Researcher: The target is a bacterial DUF3788 family protein: MEDSKGVQLTDQSIYPDDSVLEKILGRSFGAYVDLLDLYKANGLHLEWRYYKDGGAWLCKLVKNKKTIVWMSAWIAYVEAAIYVPLRMLDALLELDITEETKNRIIETKNVGKSKPCIFKIKNKKSIKDFEKVMQFKINKK

The starting nanobody is: QVQLVESGGGLVQPGRSLRLSCAASGYIYSFIIMAWYRQAPGKQRELVASINLDLIADYADSVKGRFTISRDNGKNTVYLQMNSLKPEDTAVYYCNVGVDDYWGQGTQVTVSS

A model of the two together, with the target as the first chain:
Amino acid sequence: MEDSKGVQLTDQSIYPDDSVLEKILGRSFGAYVDLLDLYKANGLHLEWRYYKDGGAWLCKLVKNKKTIVWMSAWIAYVEAAIYVPLRMLDALLELDITEETKNRIIETKNVGKSKPCIFKIKNKKSIKDFEKVMQFKINKK
Amino acid sequence: QVQLVESGGGLVQPGRSLRLSCAASGYIYSFIIMAWYRQAPGKQRELVASINLDLIADYADSVKGRFTISRDNGKNTVYLQMNSLKPEDTAVYYCNVGVDDYWGQGTQVTVSS
């Protein structure tokens, strides 16, 4: 139950550089580096910001002034969220992604007019469906 | 755990204004999107407005031009400015945050002559 231990990066005075993230992510740090390469290859700009009201650093990935991905750090994984407009849900579910990923997307509660697509990134395997959903978000909005 | 406290409701005449506030506490990942919903007697709860951390807002058609959602990330508070109120705006207004289905207690808004 690693989710029950809470989000990491809770100290405003400690910027989440790679050395900080490596300690938190441990064996999953390689997957975080793979994510950074993926973001760079797609022209996404990374911005970590501390949110005082929630007590943690969050990262947003931006392309053309649009936020594509929200990331947070947890013990041994990065949680990456992509908010897709509800009007595009049917098209999203036509992607060549696993049934497990489709079911998780369907079961996640909507917020506002958005469907949150949430991924726990631990290794290269966990990036496969994430990349396809990220590309969908980039190309549709 | 997230806590949400709505305030600012009341009884007002048609054409008047109210400003609702929702104070939130809890984990930041719950606050990427904050929203106002409302529920009138005998009706389903409906989305009124939402706003994200980038301050991009979205509105139900029935309130566009009359209602304005805003948020203060430094205070973890979302507001709903309700202008030109109509009797059909009568409802309990609820604050909601994030994907974890956290709701406030609600604040009653009644618009009647």

Modeller: All structures and binding effects discussed here are computed predictions, not measurements.

Researcher: Numbering each chain sequentially, binder Leu53 in CDR2 rests against target Tyr51 and Trp70. Is the Leu53 to Val mutant worse at binding than the starting design?

Modeller: Yes, it is predicted to be worse, and no reliable pose emerges. Valine may be too short to fit these aromatic rings well.

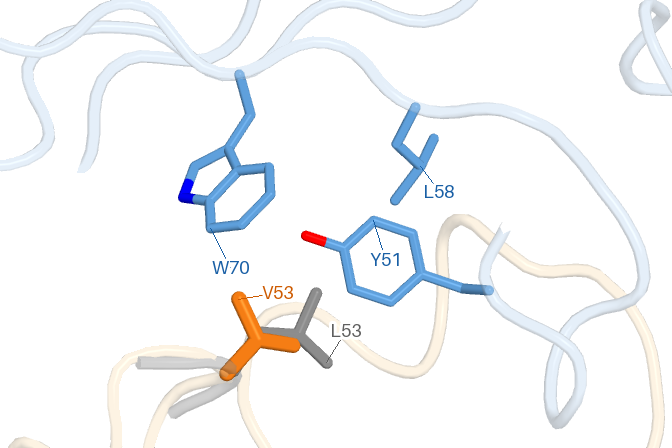
Binder Leu53 to Val, with the old side chain gray, the new one orange, and target Tyr51, Leu58 and Trp70 blue. The close-ups each come from a single predicted structure, whose polar contacts are dashed; the text goes by what most predictions agree on, which may be fewer bonds.

Researcher: In CDR2, Asp58 forms a salt bridge with target Lys113, and Tyr59 hydrogen-bonds to it through the backbone. What is the verdict on Asp58 to Leu with Tyr59 to Phe: tighter, looser or the same?

Modeller: Far looser in the prediction, with no dependable placement. Losing the charge pair is a plausible cause, though the two substitutions cannot be separated.

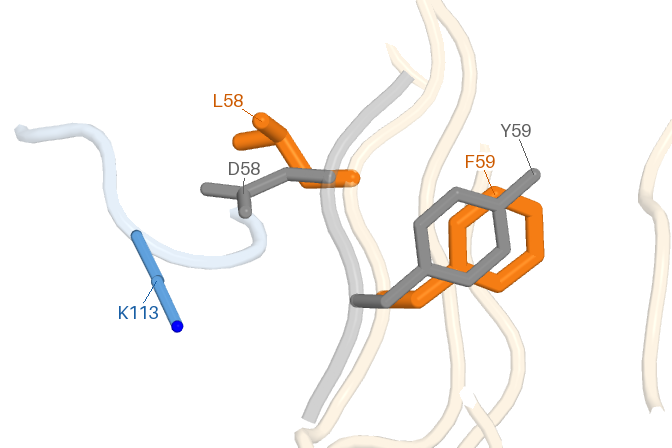
Binder Asp58 to Leu and Tyr59 to Phe, beside target Lys113.

Researcher: Ile33 in CDR1 lies against target Tyr83 and Val111. Would Ile33 to Ser strengthen binding?

Modeller: No, predicted binding weakens greatly, and the pose is uncertain. Small, polar serine probably leaves this hydrophobic patch uncovered.

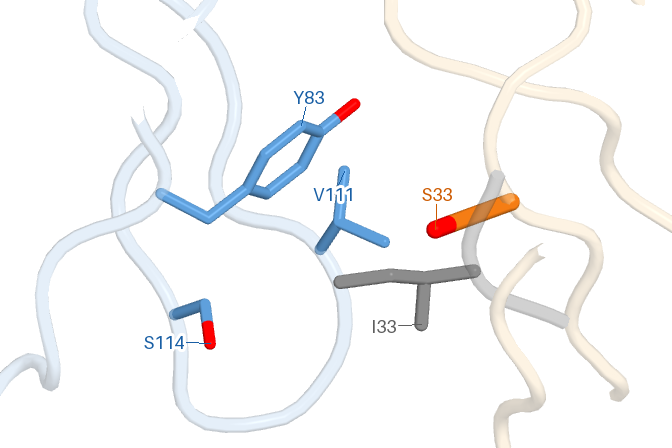
Binder Ile33 to Ser, with target Tyr83, Val111 and Ser114.

Researcher: Gly98 in CDR3 just grazes target Val111. Is Gly98 to Ile worse?

Modeller: Yes, it is predicted to be far worse, without a trustworthy pose. There may be little room for a side chain, or the loop may need glycine's flexibility.

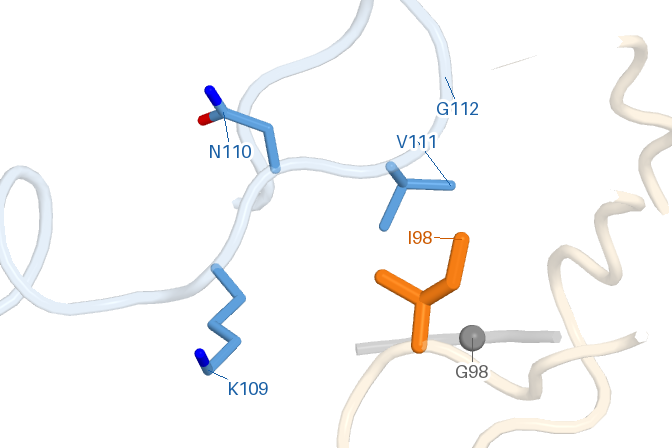
Binder Gly98 to Ile, along the target loop from Lys109 to Gly112.

Researcher: Ile28 in CDR1 brushes target Asp53 and Gly54. Is Ile28 to Thr tighter, looser or the same?

Modeller: Tighter, as modelled, so this becomes the current lead. Thr28 only skims target Val7 and Gly54, but binder Ser30 gains a hydrogen bond to the Gly54 backbone. The benefit may come from how the loop settles.

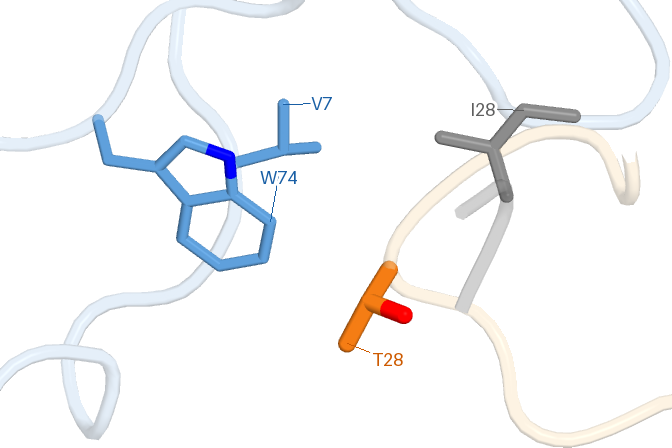
Binder Ile28 to Thr near target Val7 and Trp74, with the old binder laid onto the new pose.

Researcher: With Thr28 in place, binder Leu53 still meets target Tyr51 and Trp70. Would Leu53 to Val strengthen binding here?

Modeller: No, it is expected to weaken sharply. Valine reaches both rings and CDR1 gains contacts, but binder Ser30 loses its bond to target Gly54, and binder Asp54 leaves Trp70. The shorter side chain may make its neighbours shift.

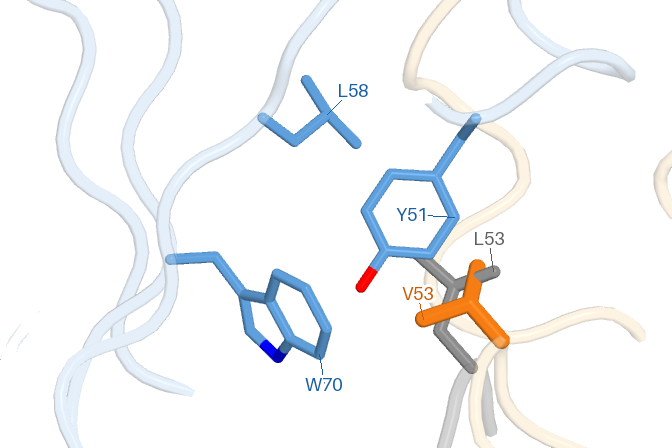
Binder Leu53 to Val in the Thr28 background, with target Tyr51, Leu58 and Trp70.

Researcher: Back at binder Ile33, on target Tyr83 and Val111, is Ile33 to Lys worse than the current lead?

Modeller: Yes, far worse by prediction, with no credible pose. Lysine has the length serine lacks but brings a charge, so both results suggest a need for nonpolar bulk.

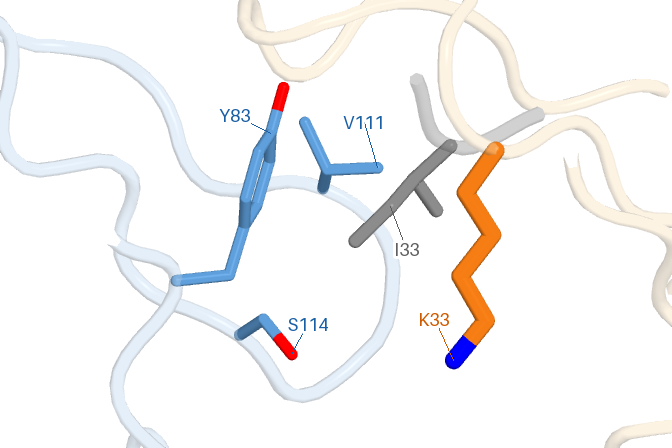
Binder Ile33 to Lys, with target Tyr83, Val111 and Ser114.

Researcher: In CDR1, Tyr29 leans on target Trp74, while Ser30 hydrogen-bonds to target Asp53 and the Gly54 backbone. What is the verdict on Tyr29 to Arg with Ser30 to Phe?

Modeller: Predicted binding is tighter, and both join the current lead. Arg29 keeps the Trp74 contact and adds a salt bridge to target Glu79. Phe30 trades the hydrogen bonds for packing against target Tyr51, Gly54, Ala56, Trp57, Leu58 and Ser72. This mutant alone cannot show which substitution helps.

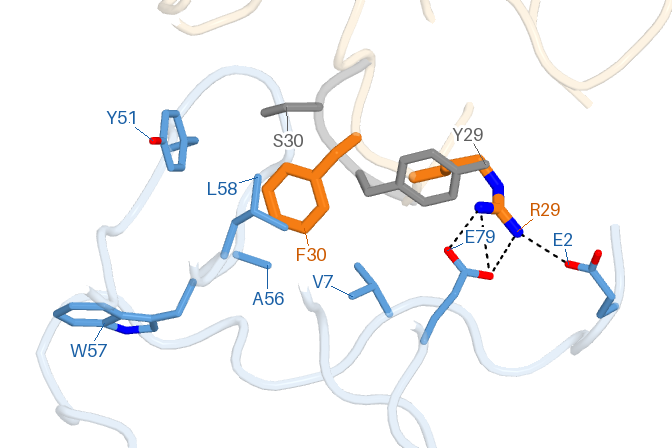
Binder Tyr29 to Arg and Ser30 to Phe, with target residues including Tyr51, Trp57, Leu58 and Glu79.

Researcher: Ile32 in CDR1 sits against target Trp70 and Tyr83. Would Ile32 to Met make binding stronger?

Modeller: No, computed binding is much weaker. Methionine keeps both partners and adds target Leu58, while binder Tyr27 reaches target Gly54. These contacts do not explain the loss.

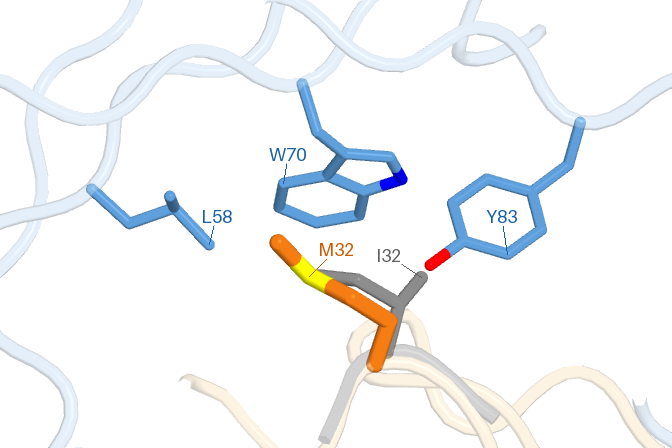
Binder Ile32 to Met, with target Leu58, Trp70 and Tyr83.

Researcher: Is Ile32 to Thr, against those same two rings, worse than the current lead?

Modeller: Yes, it is predicted to be far worse. Threonine touches both and hydrogen-bonds to Tyr83, while binder Phe30 loses target Ser72. Methionine is nonpolar and threonine is beta-branched, so this site may need isoleucine's combination of the two.

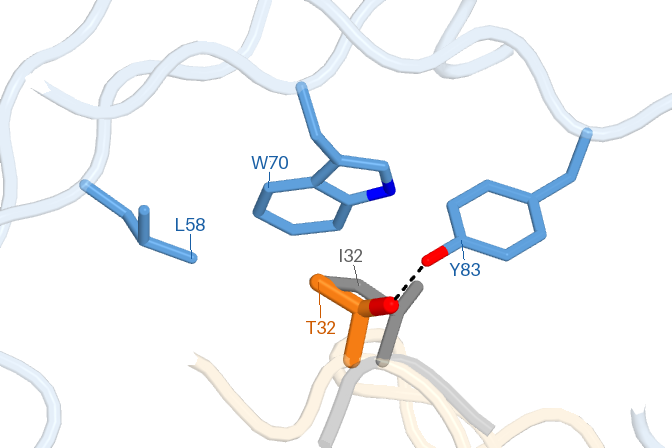
Binder Ile32 to Thr, with target Leu58, Trp70 and Tyr83.

Researcher: Asp100 in CDR3 has no consistent target contact. Is Asp100 to Tyr tighter, looser or the same?

Modeller: Tighter in the prediction, and Tyr100 enters the current lead. It makes only glancing contact with target Lys109, which leaves the gain unexplained.

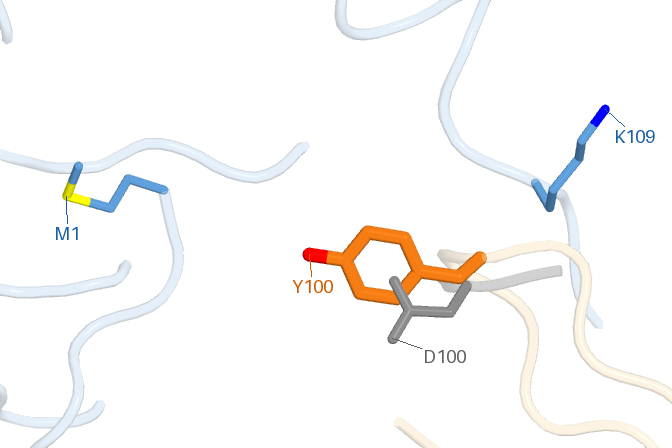
Binder Asp100 to Tyr, with target Met1 and Lys109.

Researcher: Val99 in CDR3 nestles against target Thr108, Pro116 and Ile118, and shares a backbone hydrogen bond with Lys109. Would Val99 to Glu strengthen binding?

Modeller: No, it is predicted to weaken. Glutamate keeps Pro116 and Ile118 and hydrogen-bonds to target Tyr83, but loses Thr108 and the Lys109 bond. At target Lys113, binder Asp58 loses its salt bridge while Tyr59 gains a backbone bond. A charge probably suits the nonpolar patch around Val99 poorly.

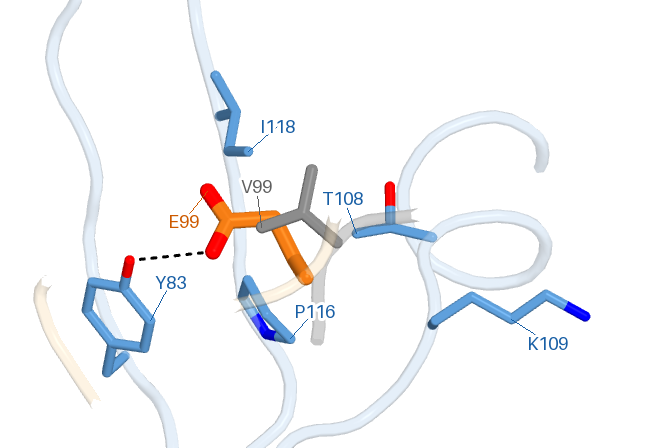
Binder Val99 to Glu, with target Tyr83, Thr108, Lys109, Pro116 and Ile118.

Researcher: Binder Gly98 now lightly touches target Lys109, Asn110 and Val111. Is Gly98 to Asp worse?

Modeller: Yes, worse as modelled. Aspartate meets target Tyr83 and hydrogen-bonds to it, and binder Tyr59 bonds to target Lys113, but Val99 loses its backbone bond to Lys109. As with isoleucine, a side chain here may disturb the loop's fit.

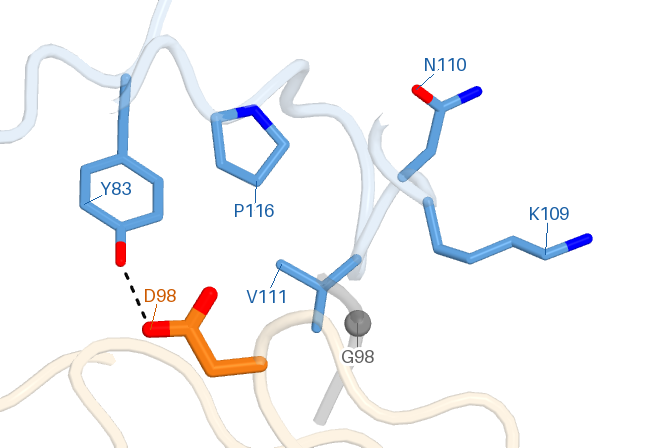
Binder Gly98 to Asp, with target Tyr83, Lys109, Asn110, Val111 and Pro116.

Researcher: Binder Leu53 contacts target Tyr51 and Trp70, and binder Val99 contacts target Thr108, Lys109, Pro116 and Ile118. What is the verdict on Leu53 to Phe with Val99 to Ala?

Modeller: Looser, by prediction. Phe53 adds target Asp53 and Leu58, whereas Ala99 retains only Pro116. Among other shifts, binder Phe30 exchanges target Tyr51 for Trp57. Lost CDR3 packing or crowding by the new ring could be responsible.

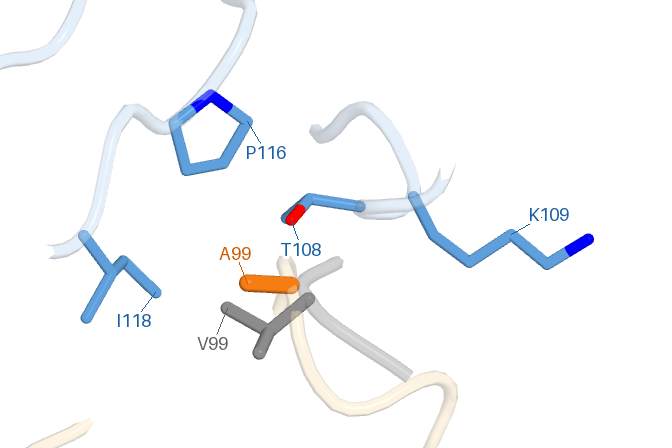
Binder Val99 to Ala, with target Thr108, Lys109, Pro116 and Ile118.

Researcher: Binder Gly98 skims the target's Lys109 to Val111 loop, beside Val99 on its nonpolar patch. Would Gly98 to Gln with Val99 to Thr strengthen binding?

Modeller: No, modelled binding weakens greatly. Gln98 hydrogen-bonds to target Tyr83 and touches Val111, and binder Tyr59 bonds to target Lys113. But Thr99 loses valine's packing and backbone bond, only grazing Tyr83 and Ile118. Either added bulk or added polarity could unseat CDR3.

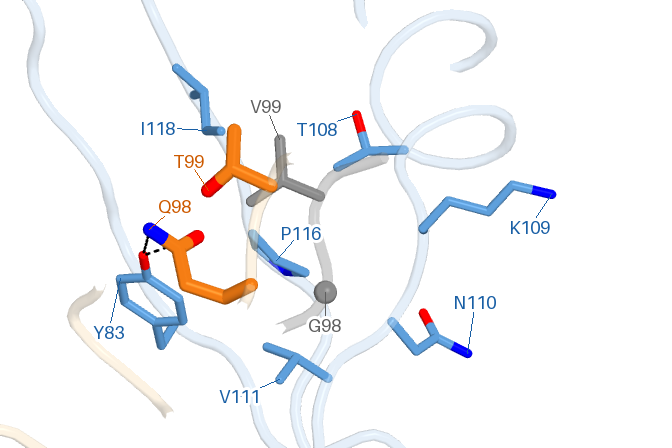
Binder Gly98 to Gln and Val99 to Thr, with target residues including Tyr83, Lys109, Val111 and Ile118.

Researcher: Binder Phe30 covers target Tyr51, Gly54, Ala56, Leu58 and Ser72. Is Phe30 to Ser worse than the current lead?

Modeller: No, they are predicted to be comparable, and Phe30 stays. Serine restores hydrogen bonds to target Asp53 and the Gly54 backbone, perhaps offsetting the lost packing. This suggests Arg29 supplies most of the earlier paired gain.

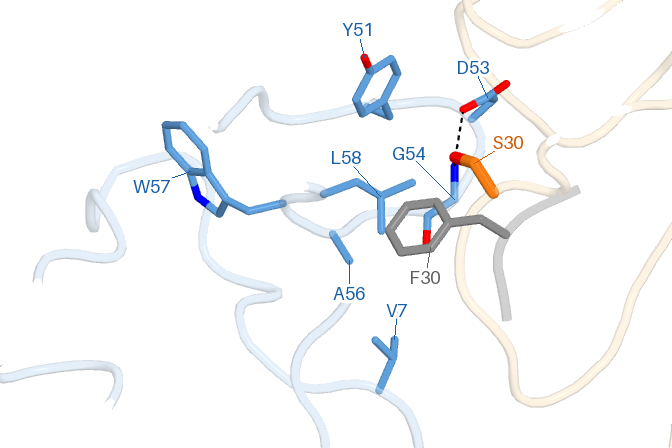
Binder Phe30 to Ser, with target residues including Tyr51, Asp53, Gly54 and Leu58.

Researcher: On that same surface, is Phe30 to Val tighter, looser or the same?

Modeller: About the same in the prediction, so the current lead stands. Valine touches only target Gly54 and Leu58. Binder Thr28 and Tyr100 gain contacts with target Val7 and Glu2, while binder Asp54 and Val99 lose target Thr67 and Pro116, respectively. A large ring seems optional here.

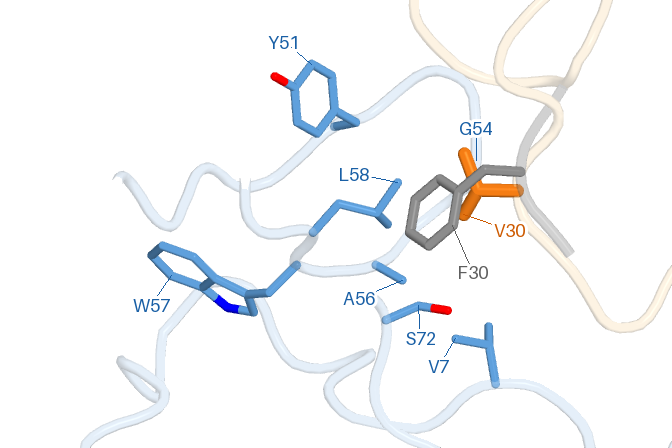
Binder Phe30 to Val, with target residues including Tyr51, Gly54, Leu58 and Ser72.

Researcher: Asp54 in CDR2 forms a salt bridge with target Lys60, hydrogen-bonds to Thr67 and touches Trp70. Would Asp54 to Ser strengthen binding?

Modeller: No, predicted binding is far weaker, and the binder cannot be placed reliably. Serine lacks the charge, and probably the reach, to maintain that network.

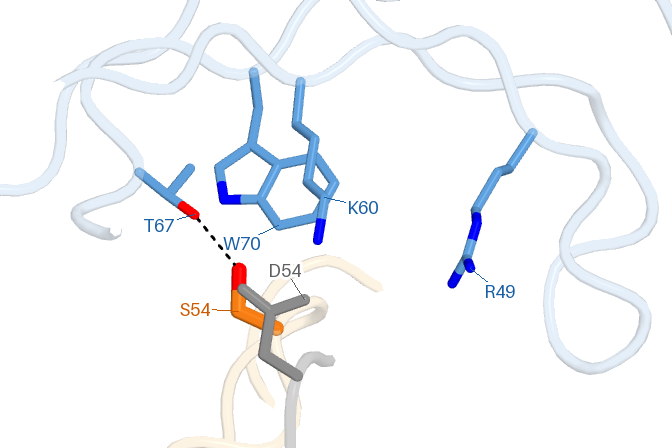
Binder Asp54 to Ser, with target Arg49, Lys60, Thr67 and Trp70.

Researcher: Which design is best overall?

Modeller: The one carrying Ile28 to Thr, Tyr29 to Arg, Ser30 to Phe and Asp100 to Tyr. It is predicted to bind far better than the start, with a confidently modelled interface: QVQLVESGGGLVQPGRSLRLSCAASGYTRFFIIMAWYRQAPGKQRELVASINLDLIADYADSVKGRFTISRDNGKNTVYLQMNSLKPEDTAVYYCNVGVYDYWGQGTQVTVSS

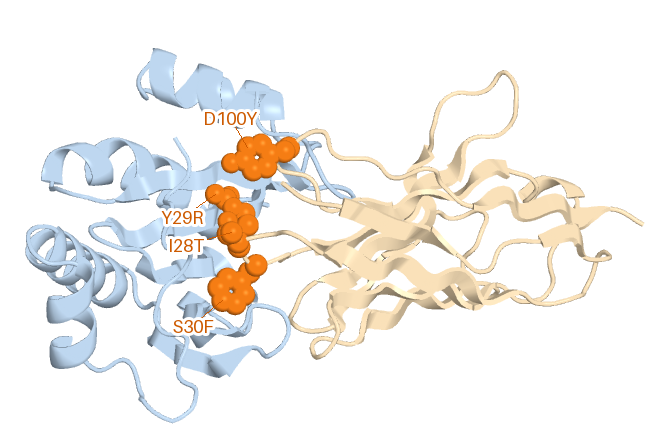
The whole final complex, with the target pale blue, the binder pale orange and the changed side chains as orange spheres.

Researcher: What does this target want from a binder?

Modeller: The predictions favor closely fitted nonpolar side chains: Ile32 on target Trp70 and Tyr83, Ile33 on target Tyr83 and Val111, Leu53 on target Tyr51 and Trp70, and Val99 on target Pro116 and Ile118, with its backbone bonded to Lys109. Around these they favor complementary charges, most clearly Asp54 opposite target Lys60, and probably Asp58 opposite Lys113 and Arg29 opposite Glu79.

They also favor Thr28, Gly98 and Tyr100 in the binder, while position 30 accepts phenylalanine, serine or valine. They argue against reshaping Ile32, shortening Leu53, adding a side chain at 98, or putting polar groups at 32, 33 or 99, even where that offers a new hydrogen bond to target Tyr83.